Scientist: The target is a TonB C-terminal domain-containing protein from Flavobacterium, with this sequence: MNGKVYITFVVEKDGSLSEFKILRDVGYGTGDEAIRVMKLCPKWIPGKIDGKPVRVLYSLPITIQQEK

The starting design is an 87-residue minibinder: MRRRWEELFRRLEEEFERRPDSLSREEREEYREAYRFFRENAESPLLRRILFGIGETFYRDRLRGEPPRARPPPFLAEFFDALVRRQ

Folding the sequences together gives this model.
Amino acid sequence: MNGKVYITFVVEKDGSLSEFKILRDVGYGTGDEAIRVMKLCPKWIPGKIDGKPVRVLYSLPITIQQEK
Amino acid sequence: MRRRWEELFRRLEEEFERRPDSLSREEREEYREAYRFFRENAESPLLRRILFGIGETFYRDRLRGEPPRARPPPFLAEFFDALVRRQ
Repeated sequence: MNGKVYITFVVEKDGSLSEFKILRDVGYGTGDEAIRVMKLCPKWIPGKIDGKPVRVLYSLPITIQQEK
Repeated sequence: MRRRWEELFRRLEEEFERRPDSLSREEREEYREAYRFFRENAESPLLRRILFGIGETFYRDRLRGEPPRARPPPFLAEFFDALVRRQ
């Protein structure tokens, strides 16, 4: 199973992650498992503009490559 | 590259438990569960690919001089630093 899984999420102003979406999946529940792993992360460091925390939408490409 | 990610996470967890911090009791428990999860799944190909994706996304932008808009949790930064130094 080869390909890229694309998920998006928002880093909130307090560093929590929210609004997870799977934009592309390679199947076999890979996107759902990626979201599950991401939800176990502690709070991220929020983005700032002029010293003020902002919500940031991120797109995370995950390359899936089977062993040869 | 077969790295002993389990040992890396275990060492980072030990350092986390030893260091004083200003985390609430709830925040500390979240970190403990995260370290346990990563340690227990250190050999998972999917977990490795997720961590590589995070590293590529956030640390390569630093080399281009662009400020990152948000950063992953500090223990992942320490993990990536330890991974590079060991190898």

Where do they meet?

Colleague: Binder helix 3 lies across the target's helix at E33, A34 and V37 and its strand at Y58, L60 and I62. Binder helix 2 covers target V37, L40 and P42, and a binder loop pairs with the backbone of target I45 and G47. All structures and outcomes here are computed predictions, untested by experiment.

Scientist: Binder Y31 rests on target P42, while R69 touches target V56 and makes a backbone hydrogen bond with G47. Should Y31F with R69A be considered a gain-of-binding mutant?

Colleague: Yes, it is predicted to gain binding, and it becomes the current lead. F31 has no lasting contact and A69 only grazes target G47. Binder E33 and F37 take over from Y31 and A34 against target P42. That resettling may help, but neither replacement can be credited alone.

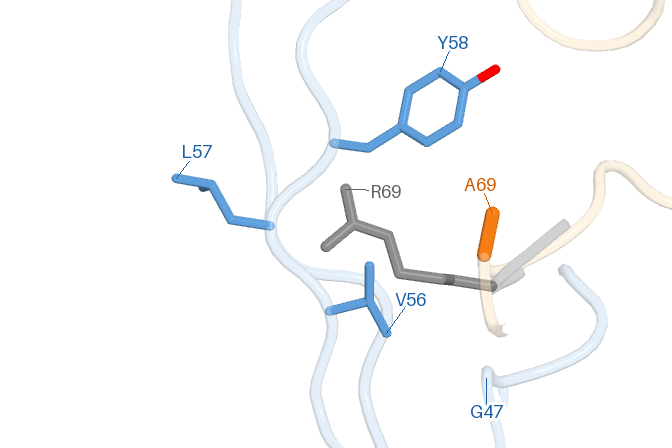
R69A near target G47, V56 and Y58, with the old side chain gray, the new one orange and target residues blue. The close-ups each come from a single predicted structure, whose polar contacts are dashed; the text counts only contacts that most of the models share.

Scientist: Binder E33 now touches target P42, and I50 sits against target A34, V37, M38 and I62. Does E33M with I50L leave affinity intact?

Colleague: No, predicted affinity drops sharply, and no reliable bound arrangement emerges. Leucine's different branching may fit the hydrophobic patch poorly, though E33M could also be responsible.

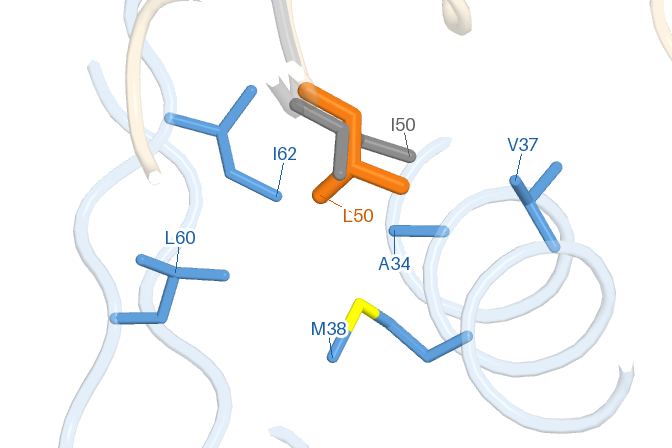
I50L among target A34, V37, M38 and I62.

Scientist: Binder L47, in helix 3, only brushes target V37. Will the target be bound less tightly after L47A?

Colleague: No, much more tightly, by prediction, so L47A joins Y31F and R69A in the current lead. A47 just skims target E33, R36 and V37. Binder I50 shifts from target V37 to E33, and binder M1 and R49 reach target E67, although binder S44 loses its hydrogen bond to target E33. Removing bulk probably lets helix 3 settle more favorably.

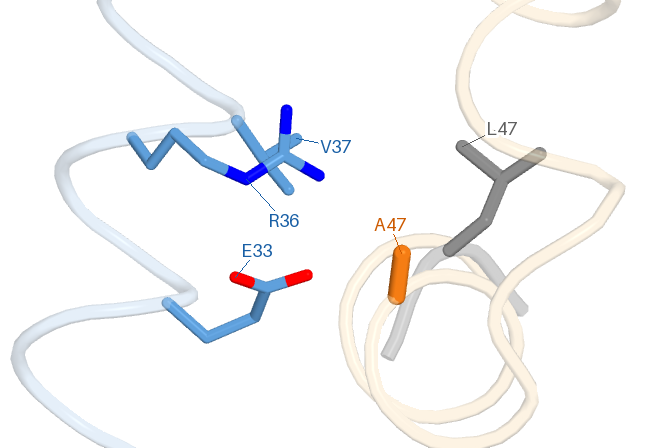
L47A beside target E33, R36 and V37, with the old binder laid onto the new pose.

Scientist: Binder F37, in helix 2, covers target V37, L40, C41 and P42. Is F37V a gain-of-binding replacement?

Colleague: No, it is expected to lose a great deal of binding. Of those target residues, the valine keeps only L40, and binder E33 leaves target P42. Valine seems too short to span the surface that the ring covers.

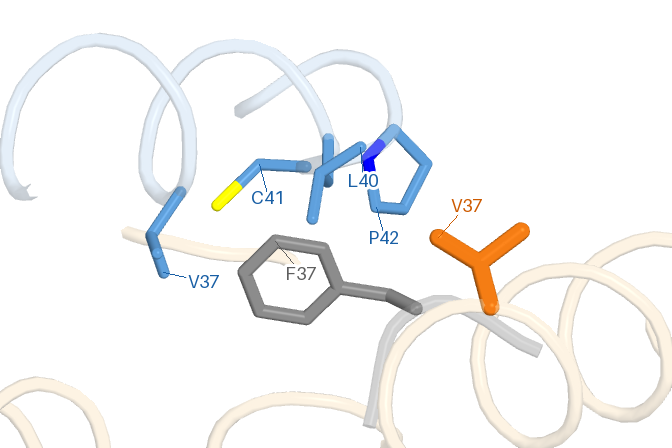
F37V against target V37, L40, C41 and P42.

Scientist: Take that ring again, along with binder E40, which hardly reaches target L40. Does F37Y with E40R preserve affinity?

Colleague: Yes, modelled affinity is about the same, and the current lead stays. Y37 keeps the ring's contacts and adds a hydrogen bond to the backbone of target V37, while R40 remains marginal. Keeping the aromatic ring appears to be what counts.

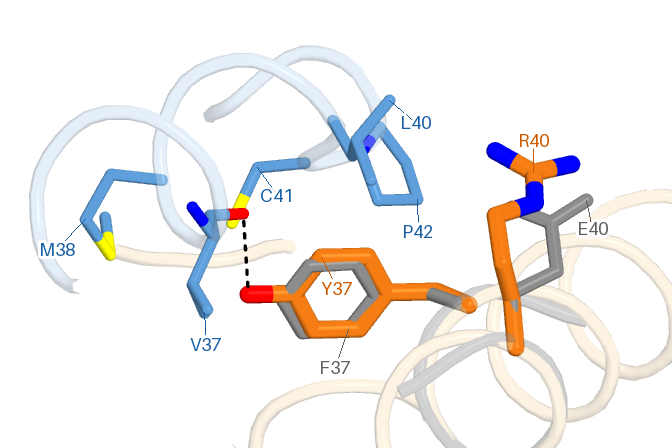
F37Y and E40R near target V37, L40, C41 and P42.

Scientist: Binder I54, in helix 3, nestles against target M38, L60 and I62. Will binding be looser with I54E, together with F37M at the ring position?

Colleague: Yes, far looser in the prediction, with no dependable placement of the binder. Burying a charge among hydrophobic residues is probably costly, and losing the ring may add to the damage.

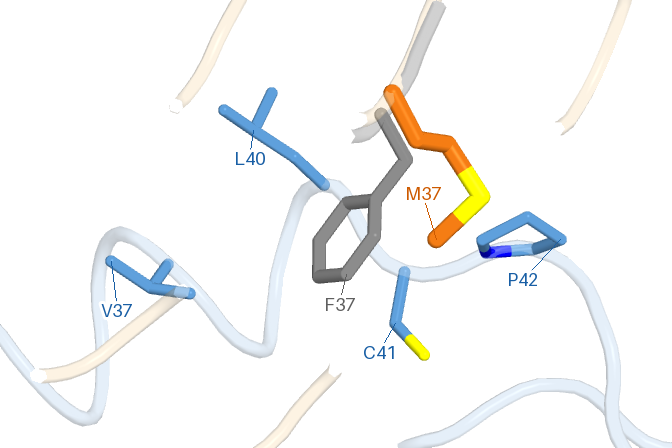
F37M by target V37, L40, C41 and P42, with the mutant laid onto the earlier design's pose.

Scientist: Binder N41 hydrogen-bonds to target R36 and touches V37, while E56 grazes target T63 and Q65. Does N41L with E56Q gain binding?

Colleague: No, the predicted effect is neutral. L41 gives up the hydrogen bond and lies against target V37 and L40, and Q56 stays peripheral. Added hydrophobic contact may offset the lost polar one.

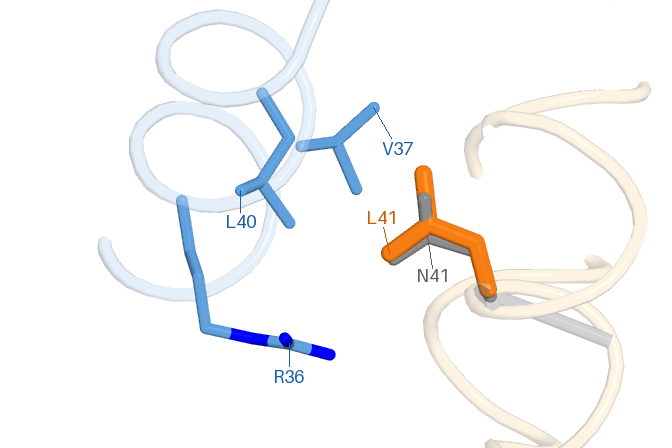
N41L beside target R36, V37 and L40.

Scientist: In the binder's loop, P73 leans on target K43 and W44. Does affinity survive P73L?

Colleague: Yes, computed affinity is essentially intact. Leucine keeps both neighbors and also reaches target I45, without displacing the current lead. Proline's rigidity seems dispensable here.

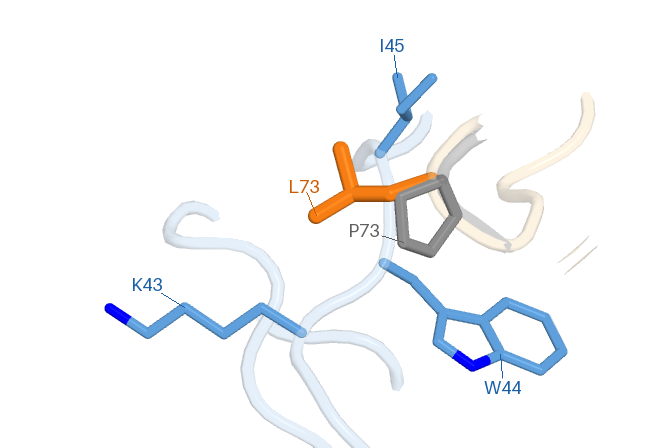
P73L next to target K43, W44 and I45.

Scientist: Back to binder I54, against target M38, L60 and I62. Will the target be held less tightly after I54Q alone?

Colleague: Yes, it is predicted to be held much less tightly, and no convincing complex forms. Glutamine is uncharged but polar, which suggests that this patch needs a hydrophobic partner.

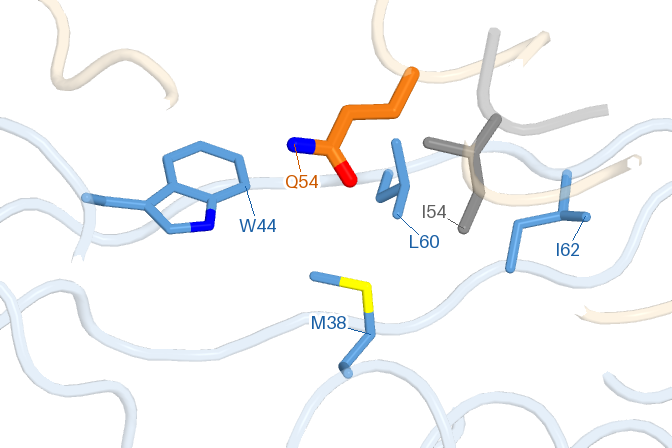
I54Q among target M38, W44, L60 and I62.

Scientist: Binder P72 touches target W44, and F37 spans the target patch from V37 to P42. Should F37I with P72I count as a gain?

Colleague: No, the modelled loss of binding is large. I72 still touches target W44, but I37 retains only target L40. The resemblance to F37V points to the missing ring, although P72I is not tested separately.

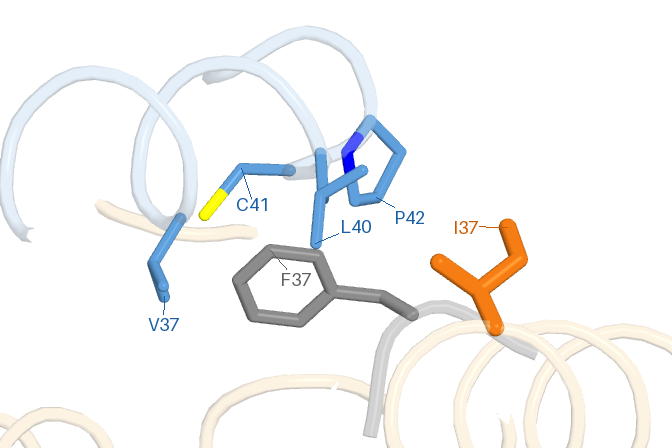
F37I against target V37, L40, C41 and P42.

Scientist: In the current lead, binder I50 meets target T30, E33, A34 and I62. Does I50F leave affinity intact?

Colleague: No, expected affinity falls steeply. The ring reaches further, to target I7, V37, M38 and I64, but binder I54 and T57 both lose target L60. Its bulk probably levers helix 3 away from the strand, so extra contacts at one position can cost the whole interface.

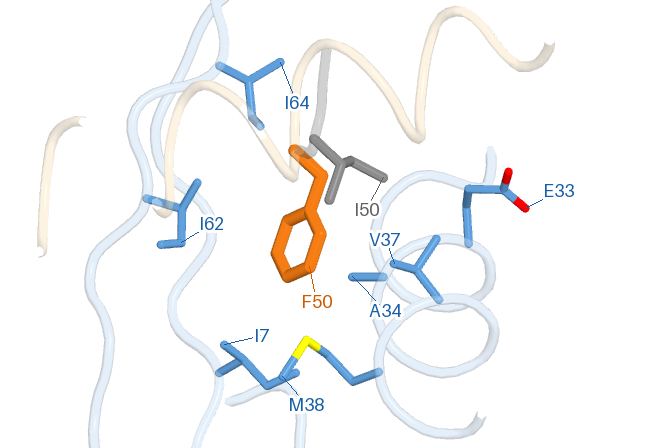
I50F among target I7, A34, V37, M38, I62 and I64.

Scientist: Binder G53 skims target P61, I62 and T63. In the current lead, A69 touches target V56 and pairs with the G47 backbone. Will G53R with A69L weaken binding?

Colleague: Yes, predicted binding is weaker. R53 lies on target I62 and T63, while binder I50 loses target I62. L69 touches target G47 and V56 but lacks the backbone hydrogen bond. Either larger side chain could be crowding out a useful interaction.

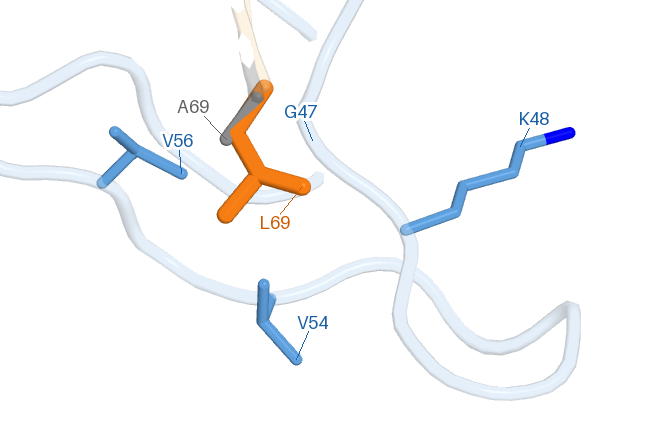
A69L near target G47, K48, V54 and V56.

Scientist: Binder R48 forms a salt bridge with target E67, and R71 both rests on target I45 and pairs with its backbone. Is R48S with R71E a gain-of-binding mutant?

Colleague: No, it is computed to lose binding. The salt bridge goes, and neighboring binder R49 lets go of target Q65 and E67. E71 keeps only the backbone bond. A looser hold on the target's tail is a plausible cause, as is the lost packing on target I45.

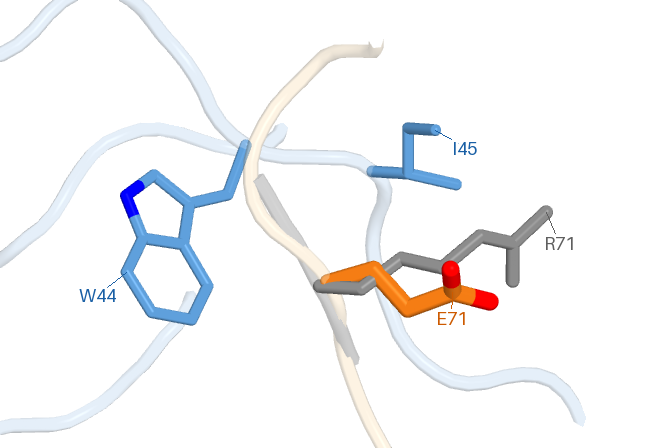
R71E beside target W44 and I45.

Scientist: Binder T57, in helix 3, touches target L60 and P61 and hydrogen-bonds to the P61 backbone. Does T57W maintain affinity?

Colleague: No, modelled affinity drops. Tryptophan adds target W44 and Y58 but forfeits that hydrogen bond, and binder I50 and I54 lose target I62 and L60, respectively. A small polar residue probably lets the helix sit closer to the strand.

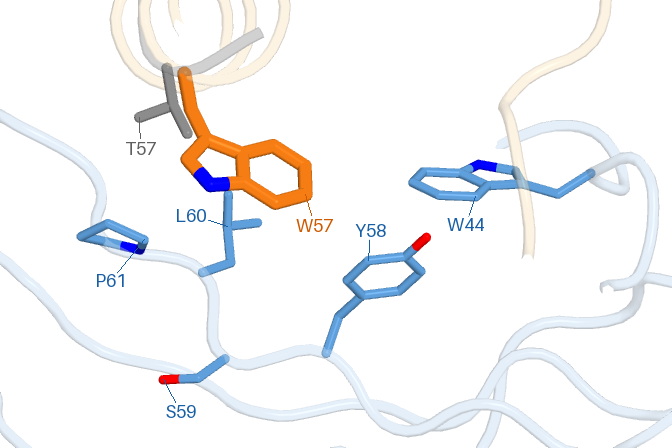
T57W among target W44, Y58, L60 and P61.

Scientist: Binder R49 hydrogen-bonds to target N2 and the backbones of M1 and Q65, and touches target I64 and E67. Binder I54 sits on target M38, L60 and I62. Will the target be bound less tightly after R49E with I54L?

Colleague: Yes, less tightly, according to the prediction. E49 loses those hydrogen bonds, and L54 keeps target M38 and I62 but misses L60. Glutamate cannot donate hydrogen bonds as arginine does and may be repelled by target E67, though this pair leaves the leucine's share uncertain.

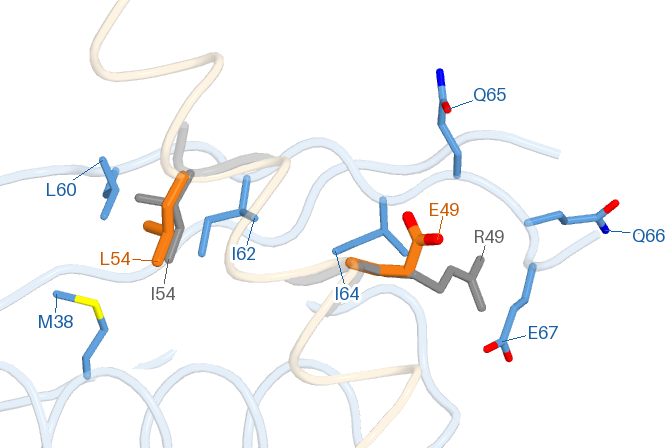
R49E and I54L near target M38, L60, I62, Q65 and E67.

Scientist: What about removing the side chain that faces target M38, L60 and I62? Does I54G gain binding?

Colleague: No, a severe loss is predicted, and the binder finds no trustworthy position. Glycine presumably leaves the hydrophobic patch uncovered and may also destabilize helix 3.

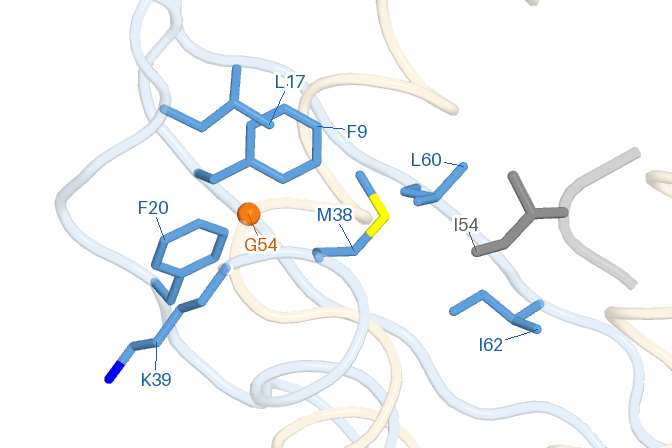
I54G near target M38, L60 and I62, with the mutant laid onto the earlier design's pose.

Scientist: Neither binder E66, in the loop, nor F75, in helix 4, keeps steady contact with the target in the current lead. Does E66I with F75M leave affinity intact?

Colleague: Yes, expected affinity is about unchanged. Neither new side chain engages the target, which probably explains the tolerance.

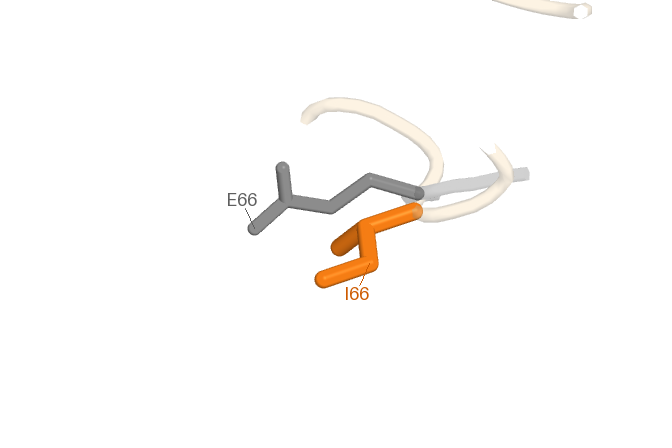
E66I, with no target residue close enough to be drawn.

Scientist: Binder D61 just brushes target Y58, and R71 holds target I45 through packing and a backbone bond. Will D61E with R71V loosen binding?

Colleague: No, it is modelled as about equally tight. The longer E61 hydrogen-bonds to target Y58 with no evident net benefit, and V71 keeps both interactions with target I45. Position 71 apparently does not need a positive charge.

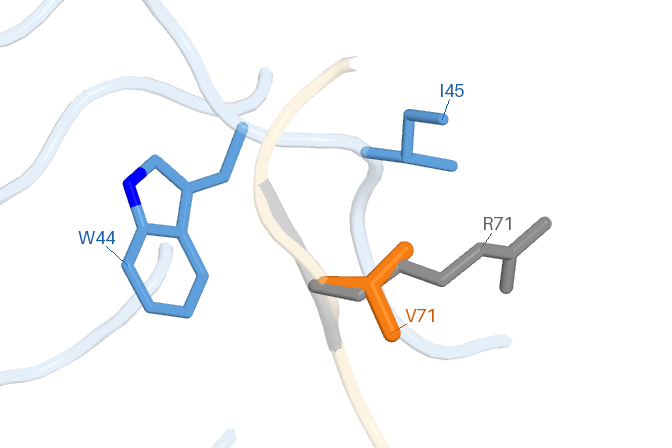
R71V beside target W44 and I45.

Scientist: Now pair binder I54, on the target's M38, L60 and I62, with D61, at the edge of target Y58. Should I54L with D61K be considered a gain?

Colleague: No, predicted binding is neutral. L54 again misses target L60, but binder K61 and F58 touch it. Leucine therefore seems tolerable, which points to R49E in the earlier pair, unless K61 is compensating here.

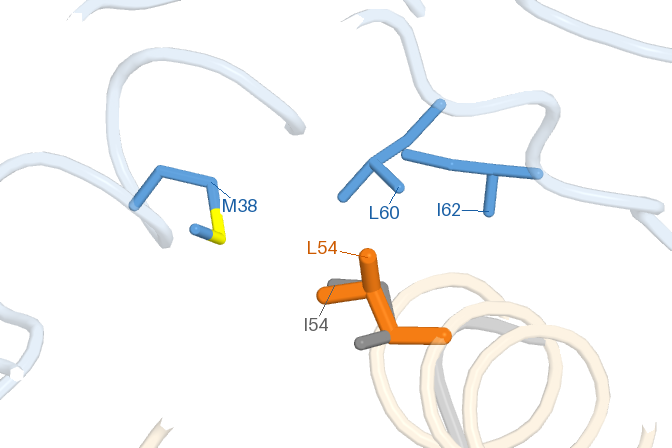
I54L against target M38, L60 and I62.

Scientist: Which design comes out best overall?

Colleague: The one carrying Y31F, L47A and R69A, which has a confidently modelled interface and is predicted to bind far better than the start: MRRRWEELFRRLEEEFERRPDSLSREEREEFREAYRFFRENAESPLARRILFGIGETFYRDRLRGEPPAARPPPFLAEFFDALVRRQ

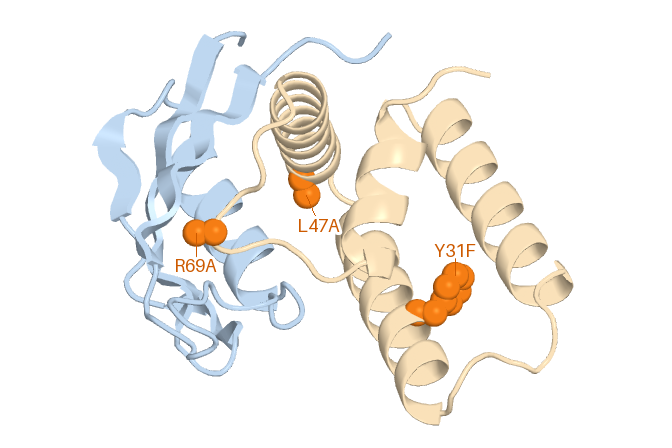
The whole final complex, with the target pale blue, the binder pale orange and the side chains changed by Y31F, L47A and R69A as orange spheres.

Scientist: So what does this target want from a binder?

Colleague: The predictions favor a closely seated helix 3, with a small alanine at binder position 47, isoleucine at 50 between the target's helix and strand, an aliphatic residue at 54 against target M38 and I62, and threonine at 57 bonding to the backbone of target P61. They favor phenylalanine or tyrosine at binder 37, spanning target V37 to P42, and probably arginines at binder 48 and 49 near target E67. They also favor a loop whose backbone at 69 and 71 pairs with target G47 and I45. Binder positions 40, 41, 56, 61, 66, 73 and 75 tolerate the replacements tried.

They argue against short branched residues at binder 37, polar residues or glycine at 54, and bulky rings at 50 or 57. Less certainly, since those replacements come in pairs, they discourage removing the positive charges at 48 and 49 or enlarging 53 and 69.